Engineer: The target is an HD-GYP domain-containing protein from the Rhizobium/Agrobacterium group.

Target sequence: MAAQGDVPDVVLDICLHHHERMDGKGYPKGLRGDQISMPVRISTICDVYDALTSKRAYKKAWSPKDAATIMLRQEGQFDRQLLKHFFYSLSF

Starting minibinder: NRAIERYKEKLEVLLEILRDLARQIMERMMLVIEAKESGDEDAAERYKEELYSLIRSNSTYFREFLHIARELEEALARQ

Co-folded model of the target and the binder:
């Protein structure tokens, strides 16, 4: 547990929890909303949004509106209030 | 070991960048919303452009952080 005591807790927080979901169905620990730090919540939203809206070799970029639609439909995955403010600020 | 310490140092730098980006993103979100609500569309558009840039930067640094974190985890498992 504390075998990696030299690594700051917040670094371990990001390393271990970037696959966690606000509804507790993520991994590795199944953490729920209040246990996931704000930098992790923001990074998750930014990463998924960037993945959807960036052109890739095998897919066309989604419009911001289409990205908002699919991300807001993912109940339980994202901090919902943060996500709503995120897309409202991007003019949706 | 020396590689583990280098990974930890890189992660600390990347973490400070991500914390700062998170603050800037939240600030820009607020500034866009405030400008929109006050009817200042020119300011809202400027802040929105800054916000898009910050979002992309965050994704870039977050992916690098995760890469280095995986390398550290593997190095620790070999210890």
């Amino acid at each position: 547990m504390a075998a990696q005591g030299d690594v700051p807790d917040v670094v371990l927080d990001i390393c271990l929890h970037h696959h966690e979901r606000m509804d507790g169905k993520g991994y590795p620990k199944g953490l729920r909303g209040d246990q996931i730090s704000m930098p992790v919540r923001i990074s998750t939203i930014c990463d998924v949004y960037d993945a959807l809206t960036s052109k890739r070799a095998y897919k066309k970029a989604w419009s911001p509106k289409d990205a908002a639609t699919i991300m807001l439909r993912q109940e339980g995955q994202f901090d919902r209030q943060l996500l709503k403010h995120f897309f409202y600020s991007l003019s949706f | 070991n020396r590689a583990i310490e280098r990974y930890k140092e890189k992660l600390e730098v990347l973490l400070e960048i991500l914390r700062d980006l998170a603050r800037q993103i939240m600030e820009r979100m607020m500034l866009v919303i405030e400008a929109k609500e006050s009817g200042d569309e020119d300011a809202a558009e400027r802040y929105k452009e800054e916000l898009y840039s910050l979002i992309r930067s965050n994704s870039t640094y977050f992916r690098e952080f995760l890469h280095i974190a995986r390398e550290l985890e593997e190095a620790l498992a070999r210890q």

Analyst: Every structure and binding outcome here is predicted from models of the complex, not measured.

Engineer: What does E12D/L51A/N58R do to the binder?

Analyst: It ranks far worse, with no reliable pose. Originally, binder Leu51 rests against target Leu90, while binder Asn58 hydrogen-bonds to target Ser43 and touches Cys46. Alanine may leave a gap and arginine may crowd the site, but their effects are inseparable.

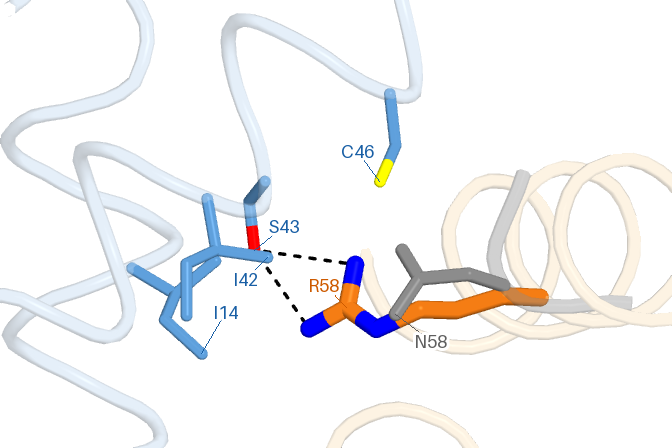
N58R near target Ile14, Ile42, Ser43 and Cys46, with the old side chain gray, the new orange and target residues blue. Only one of the repeated predictions is pictured each time, with dashes for its possible hydrogen bonds; some don't hold up in repeat predictions, and the text doesn't count them.

Engineer: What about E5A/L15I/S59T?

Analyst: That is predicted to be harmless, but no gain, so the start remains the current lead. Binder Ile15 keeps target Val10 and Ile14 but loses Val11. Binder Thr59 trades serine's hydrogen bonds with target Asp47 and Asp50 for one to the Cys46 backbone.

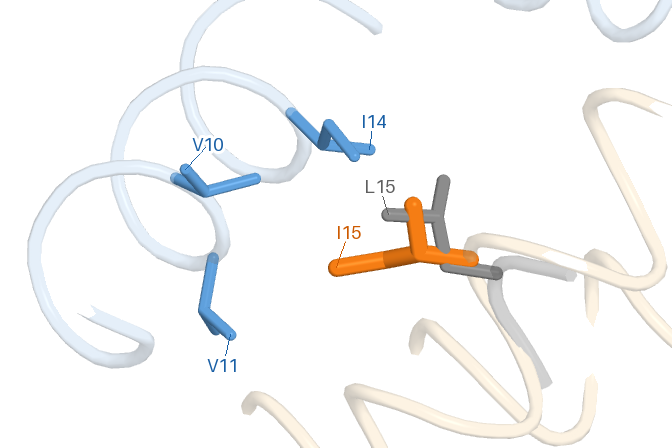
L15I beside target Val10, Val11 and Ile14.

Engineer: And E12N/R19N/N58L?

Analyst: It ranks worse. Binder Leu58 lies against target Ile42 and Cys46 but cannot hydrogen-bond to Ser43, and the shortened binder residue 19 leaves target Val10. Either loss could matter.

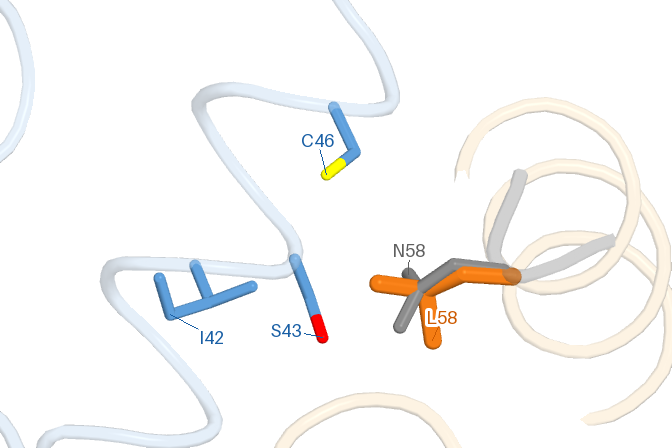
N58L with target Ile42, Ser43 and Cys46.

Engineer: How does L15M/Y52L fare?

Analyst: The pair is predicted to be helpful and becomes the current lead. Binder residue 15 moves from target Val10, Val11 and Ile14 to Pro39. Binder Leu52 keeps target Leu90 but gives up Tyr49, and the binder's second helix releases target Cys15. These losses don't explain the gain, though the helices may sit more comfortably.

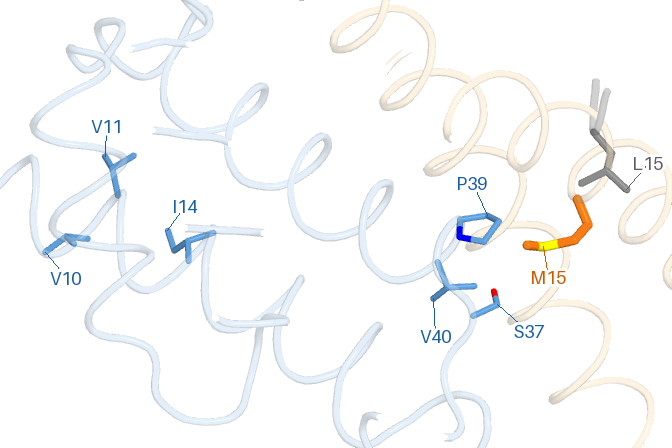
L15M amid target Val10, Val11, Ile14, Ser37, Pro39 and Val40.

Engineer: From there, R19Y/K36R/E37Q?

Analyst: This ranks worse. Binder Tyr19 touches target Pro39, as arginine does. Binder Arg36 adds a hydrogen bond to the target's Ser89 backbone but drops lysine's bond to the Ser91 side chain. Binder Ile33 also loses target Ser89, so the extra backbone bond may not repay the disturbance.

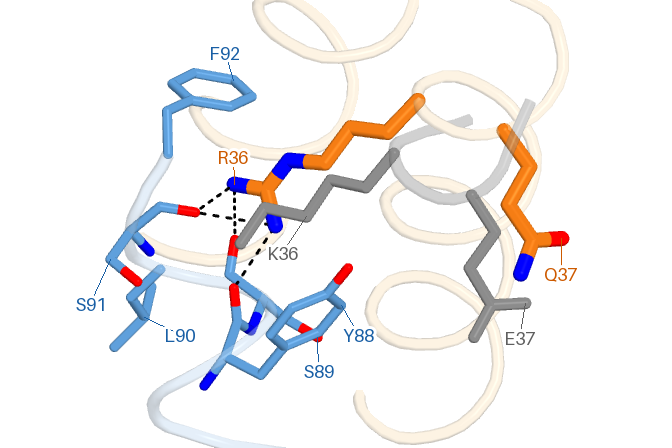
K36R/E37Q near target Tyr88, Ser89, Leu90, Ser91 and Phe92, with the old binder overlaid on the new pose.

Engineer: What happens with L18N/I33V/A69R?

Analyst: It ranks better and takes over as the current lead. Binder Asn18 hydrogen-bonds to target Ser43, which leucine only grazes. The smaller binder Val33 keeps target Tyr88 and releases Ser89, while binder Arg69 makes no lasting contact. Target Phe92 now meets binder Val32, and its backbone bonds to binder Lys48. Securing that end of the target may be the benefit.

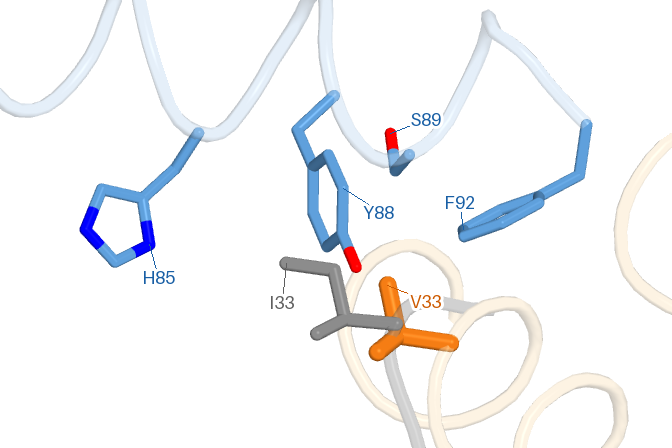
I33V beside target His85, Tyr88, Ser89 and Phe92.

Engineer: And K36Q/K48W/F62Y?

Analyst: The prediction is very harmful, leaving no dependable pose. In the current lead, both binder lysines lie against target Phe92, and Lys48 bonds to the target backbone at Leu90 and Phe92. Tryptophan probably cannot reproduce that flexible reach. Binder Tyr62 also adds a hydroxyl where phenylalanine meets target His18, Ser43 and Asp47.

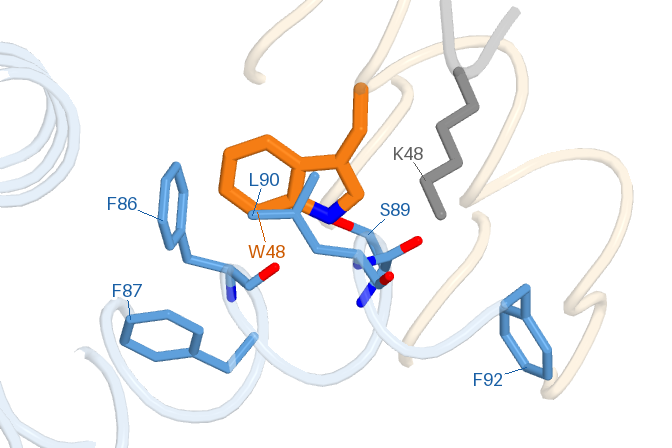
K48W near target Phe86, Phe87, Ser89, Leu90 and Phe92, with the variant overlaid on the earlier pose.

Engineer: What does A22V/E37A/L66Q give?

Analyst: A far worse rank. Binder Val22 adds target Ile42 to its Pro39 contact, and binder Gln66 hydrogen-bonds to target His18. Yet binder Val32 loses target Phe92, as does Lys48's hydrogen bond. The bulkier valine might lever the helix out of position.

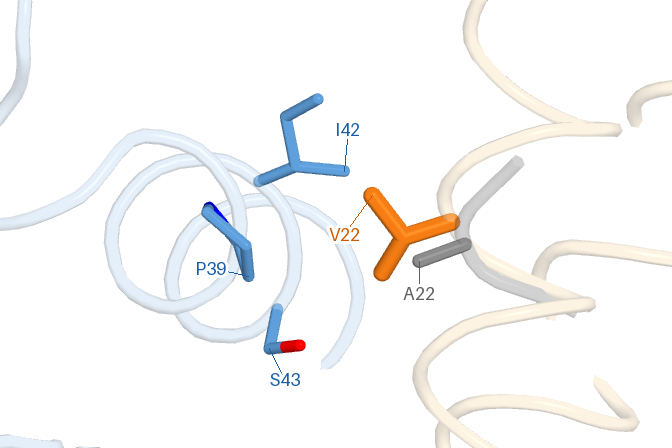
A22V by target Pro39, Ile42 and Ser43, with the old binder overlaid on the new pose.

Engineer: How about I25F/L52Q/S59T?

Analyst: It ranks far worse, and the pose is uncertain. Binder Ile25 and Leu52 normally cover target Ile42 and Leu90. A ring may be too large for the former site, and an amide too polar for the latter. S59T is a weaker suspect, being tolerated in round two.

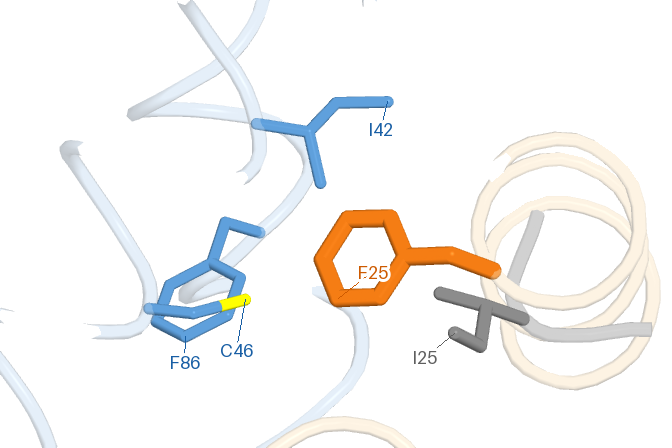
I25F with target Ile42, Cys46 and Phe86.

Engineer: And M29L/K48R/R56N?

Analyst: Those are predicted to be strongly harmful. Binder Met29 spans target His85, Phe86 and Ser89; leucine packs against only His85, although its backbone gains hydrogen bonds. Binder Arg48 lacks lysine's bonds to the target backbone, and binder residues 32, 36 and 48 all release target Phe92.

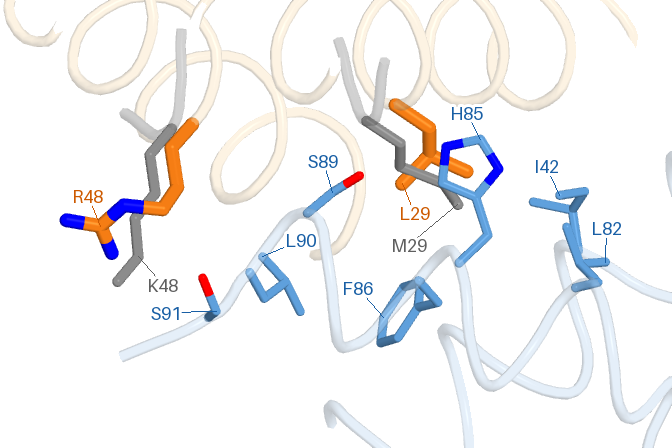
M29L/K48R among target Ile42, Leu82, His85, Phe86, Ser89, Leu90 and Ser91.

Engineer: Where does R19F/R56K/R63V land?

Analyst: It ranks far worse than the current lead. Binder Phe19 gains target Val10, but Val63 cannot form arginine's salt bridge with target Asp47. Losing that bridge plausibly outweighs relief from the nearby positive charge of target Arg56. Binder Val32 also slips off target Phe92.

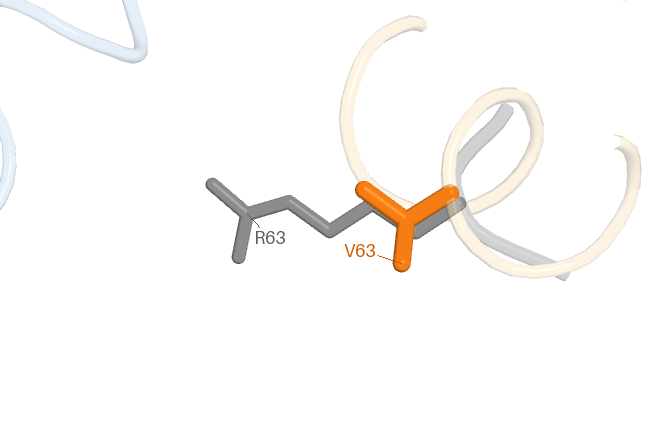
R63V, with the old binder overlaid on the new pose and no target residue close enough to draw.

Engineer: What about N1S/N18L/R69A?

Analyst: The rank is essentially unchanged, and the current lead stays. Binder residue 18 loses its hydrogen bond to target Ser43, while binder Asn58 regains target Cys46. Binder positions 1 and 69 make no stable contact either way. This undoes two mutations from round six, pointing to I33V as that round's likely contributor.

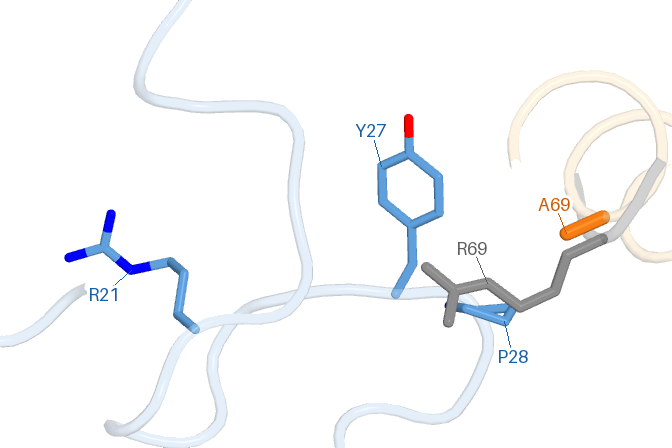
R69A near target Arg21, Tyr27 and Pro28.

Engineer: And L52I/N58Q/R70D?

Analyst: That set ranks far worse. Binder Gln58 preserves the bond to target Ser43, but Ile52 only brushes target Leu90, and the binder's hold on target Phe92 loosens. Isoleucine branches nearer the backbone than leucine, which may shorten its useful reach.

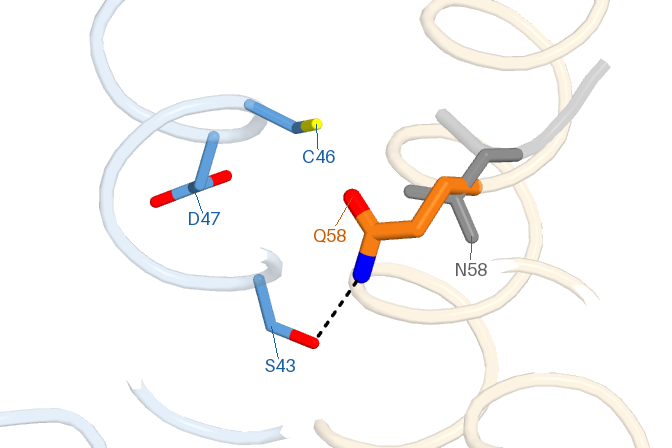
N58Q beside target Ser43, Cys46 and Asp47, with the old binder overlaid on the new pose.

Engineer: How does M29L/L52E/R70I compare?

Analyst: It is predicted to be very harmful. Binder Glu52 still touches target Leu90, but puts a charge against a greasy side chain. Binder Leu29 reaches target His85 and Phe86, yet binder Val32 and Lys36 again lose target Phe92, and Lys48 loses its bond to Leu90.

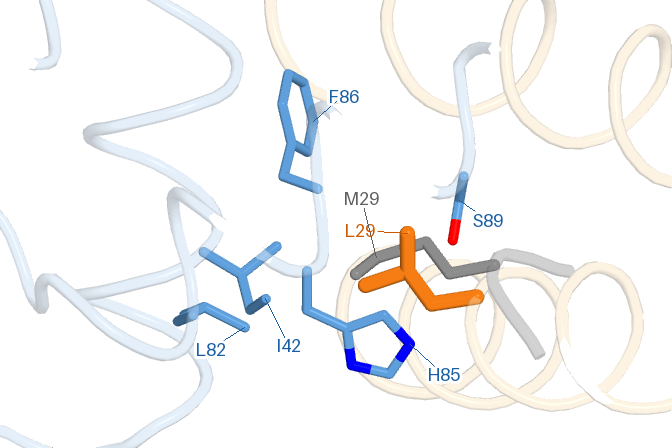
M29L with target Ile42, Leu82, His85, Phe86 and Ser89.

Engineer: What comes of M29F/N58W/R69L?

Analyst: It ranks far worse, without a trustworthy pose. Rigid rings replace the binder's flexible Met29, over target Phe86, and compact Asn58, at target Ser43. Crowding at either site is plausible.

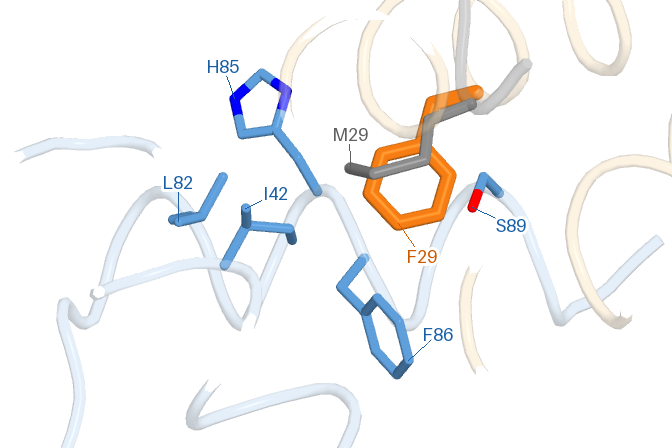
M29F near target Ile42, Leu82, His85, Phe86 and Ser89, with the variant overlaid on the earlier pose.

Engineer: And N18L/V32I/E45Q?

Analyst: This is predicted to be helpful and becomes the current lead. Binder Ile32 keeps target Ser89 and Phe92, perhaps filling the space better than valine. Binder Arg56 gains a salt bridge to target Asp50, and binder Asn58 regains target Cys46. These come despite binder residues 18 and 48 losing hydrogen bonds to target Ser43 and Phe92, respectively. Binder Gln45 has no persistent contact, but removing a negative charge could matter, so V32I cannot take sole credit.

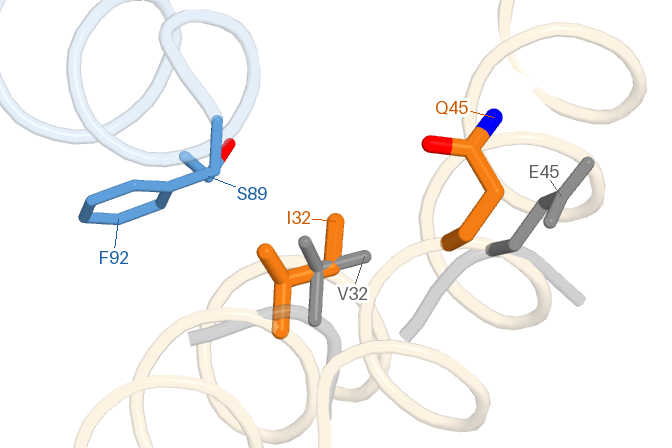
V32I/E45Q with target Ser89 and Phe92.

Engineer: Which design is best overall?

Analyst: That one, carrying L15M/V32I/I33V/E45Q/Y52L/A69R. It ranks far better than the start, with a confidently predicted interface.

Final minibinder: NRAIERYKEKLEVLMEILRDLARQIMERMMLIVEAKESGDEDAAQRYKEELLSLIRSNSTYFREFLHIRRELEEALARQ

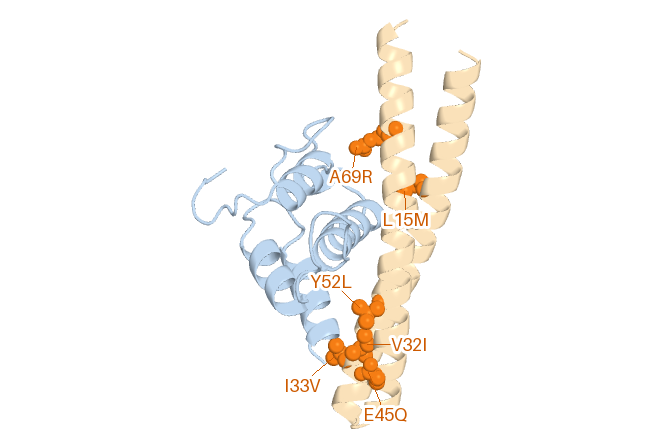
The whole final complex, with the target pale blue, the binder pale orange and side chains changed from the start as orange spheres.

Engineer: So what does this target want from a binder?

Analyst: The predictions favor nonpolar, mostly aliphatic side chains over its hydrophobic patch. Binder Ala22, Ile25 and Met26 cover target Ile42, binder Met29 and Ile55 meet target Phe86, and binder Leu51 and Leu52 cover target Leu90. Binder Val33 sits on target Tyr88, while binder Ile32, Lys36 and Lys48 surround target Phe92, whose contacts weaken in many of the poorest rounds.

The polar patch appears to want matching partners: a compact binder Asn58 at target Ser43, and binder Arg56, Ser59 and Arg63 at the acidic target Asp47 and Asp50, with binder Phe62 packed alongside.

On the binder, the predictions argue against rings at 25, 29, 48 or 58, polar residues at 52, and removing the charge at 63. Since mutations come in groups, these preferences are inferences, and an added contact alone does not promise a better rank.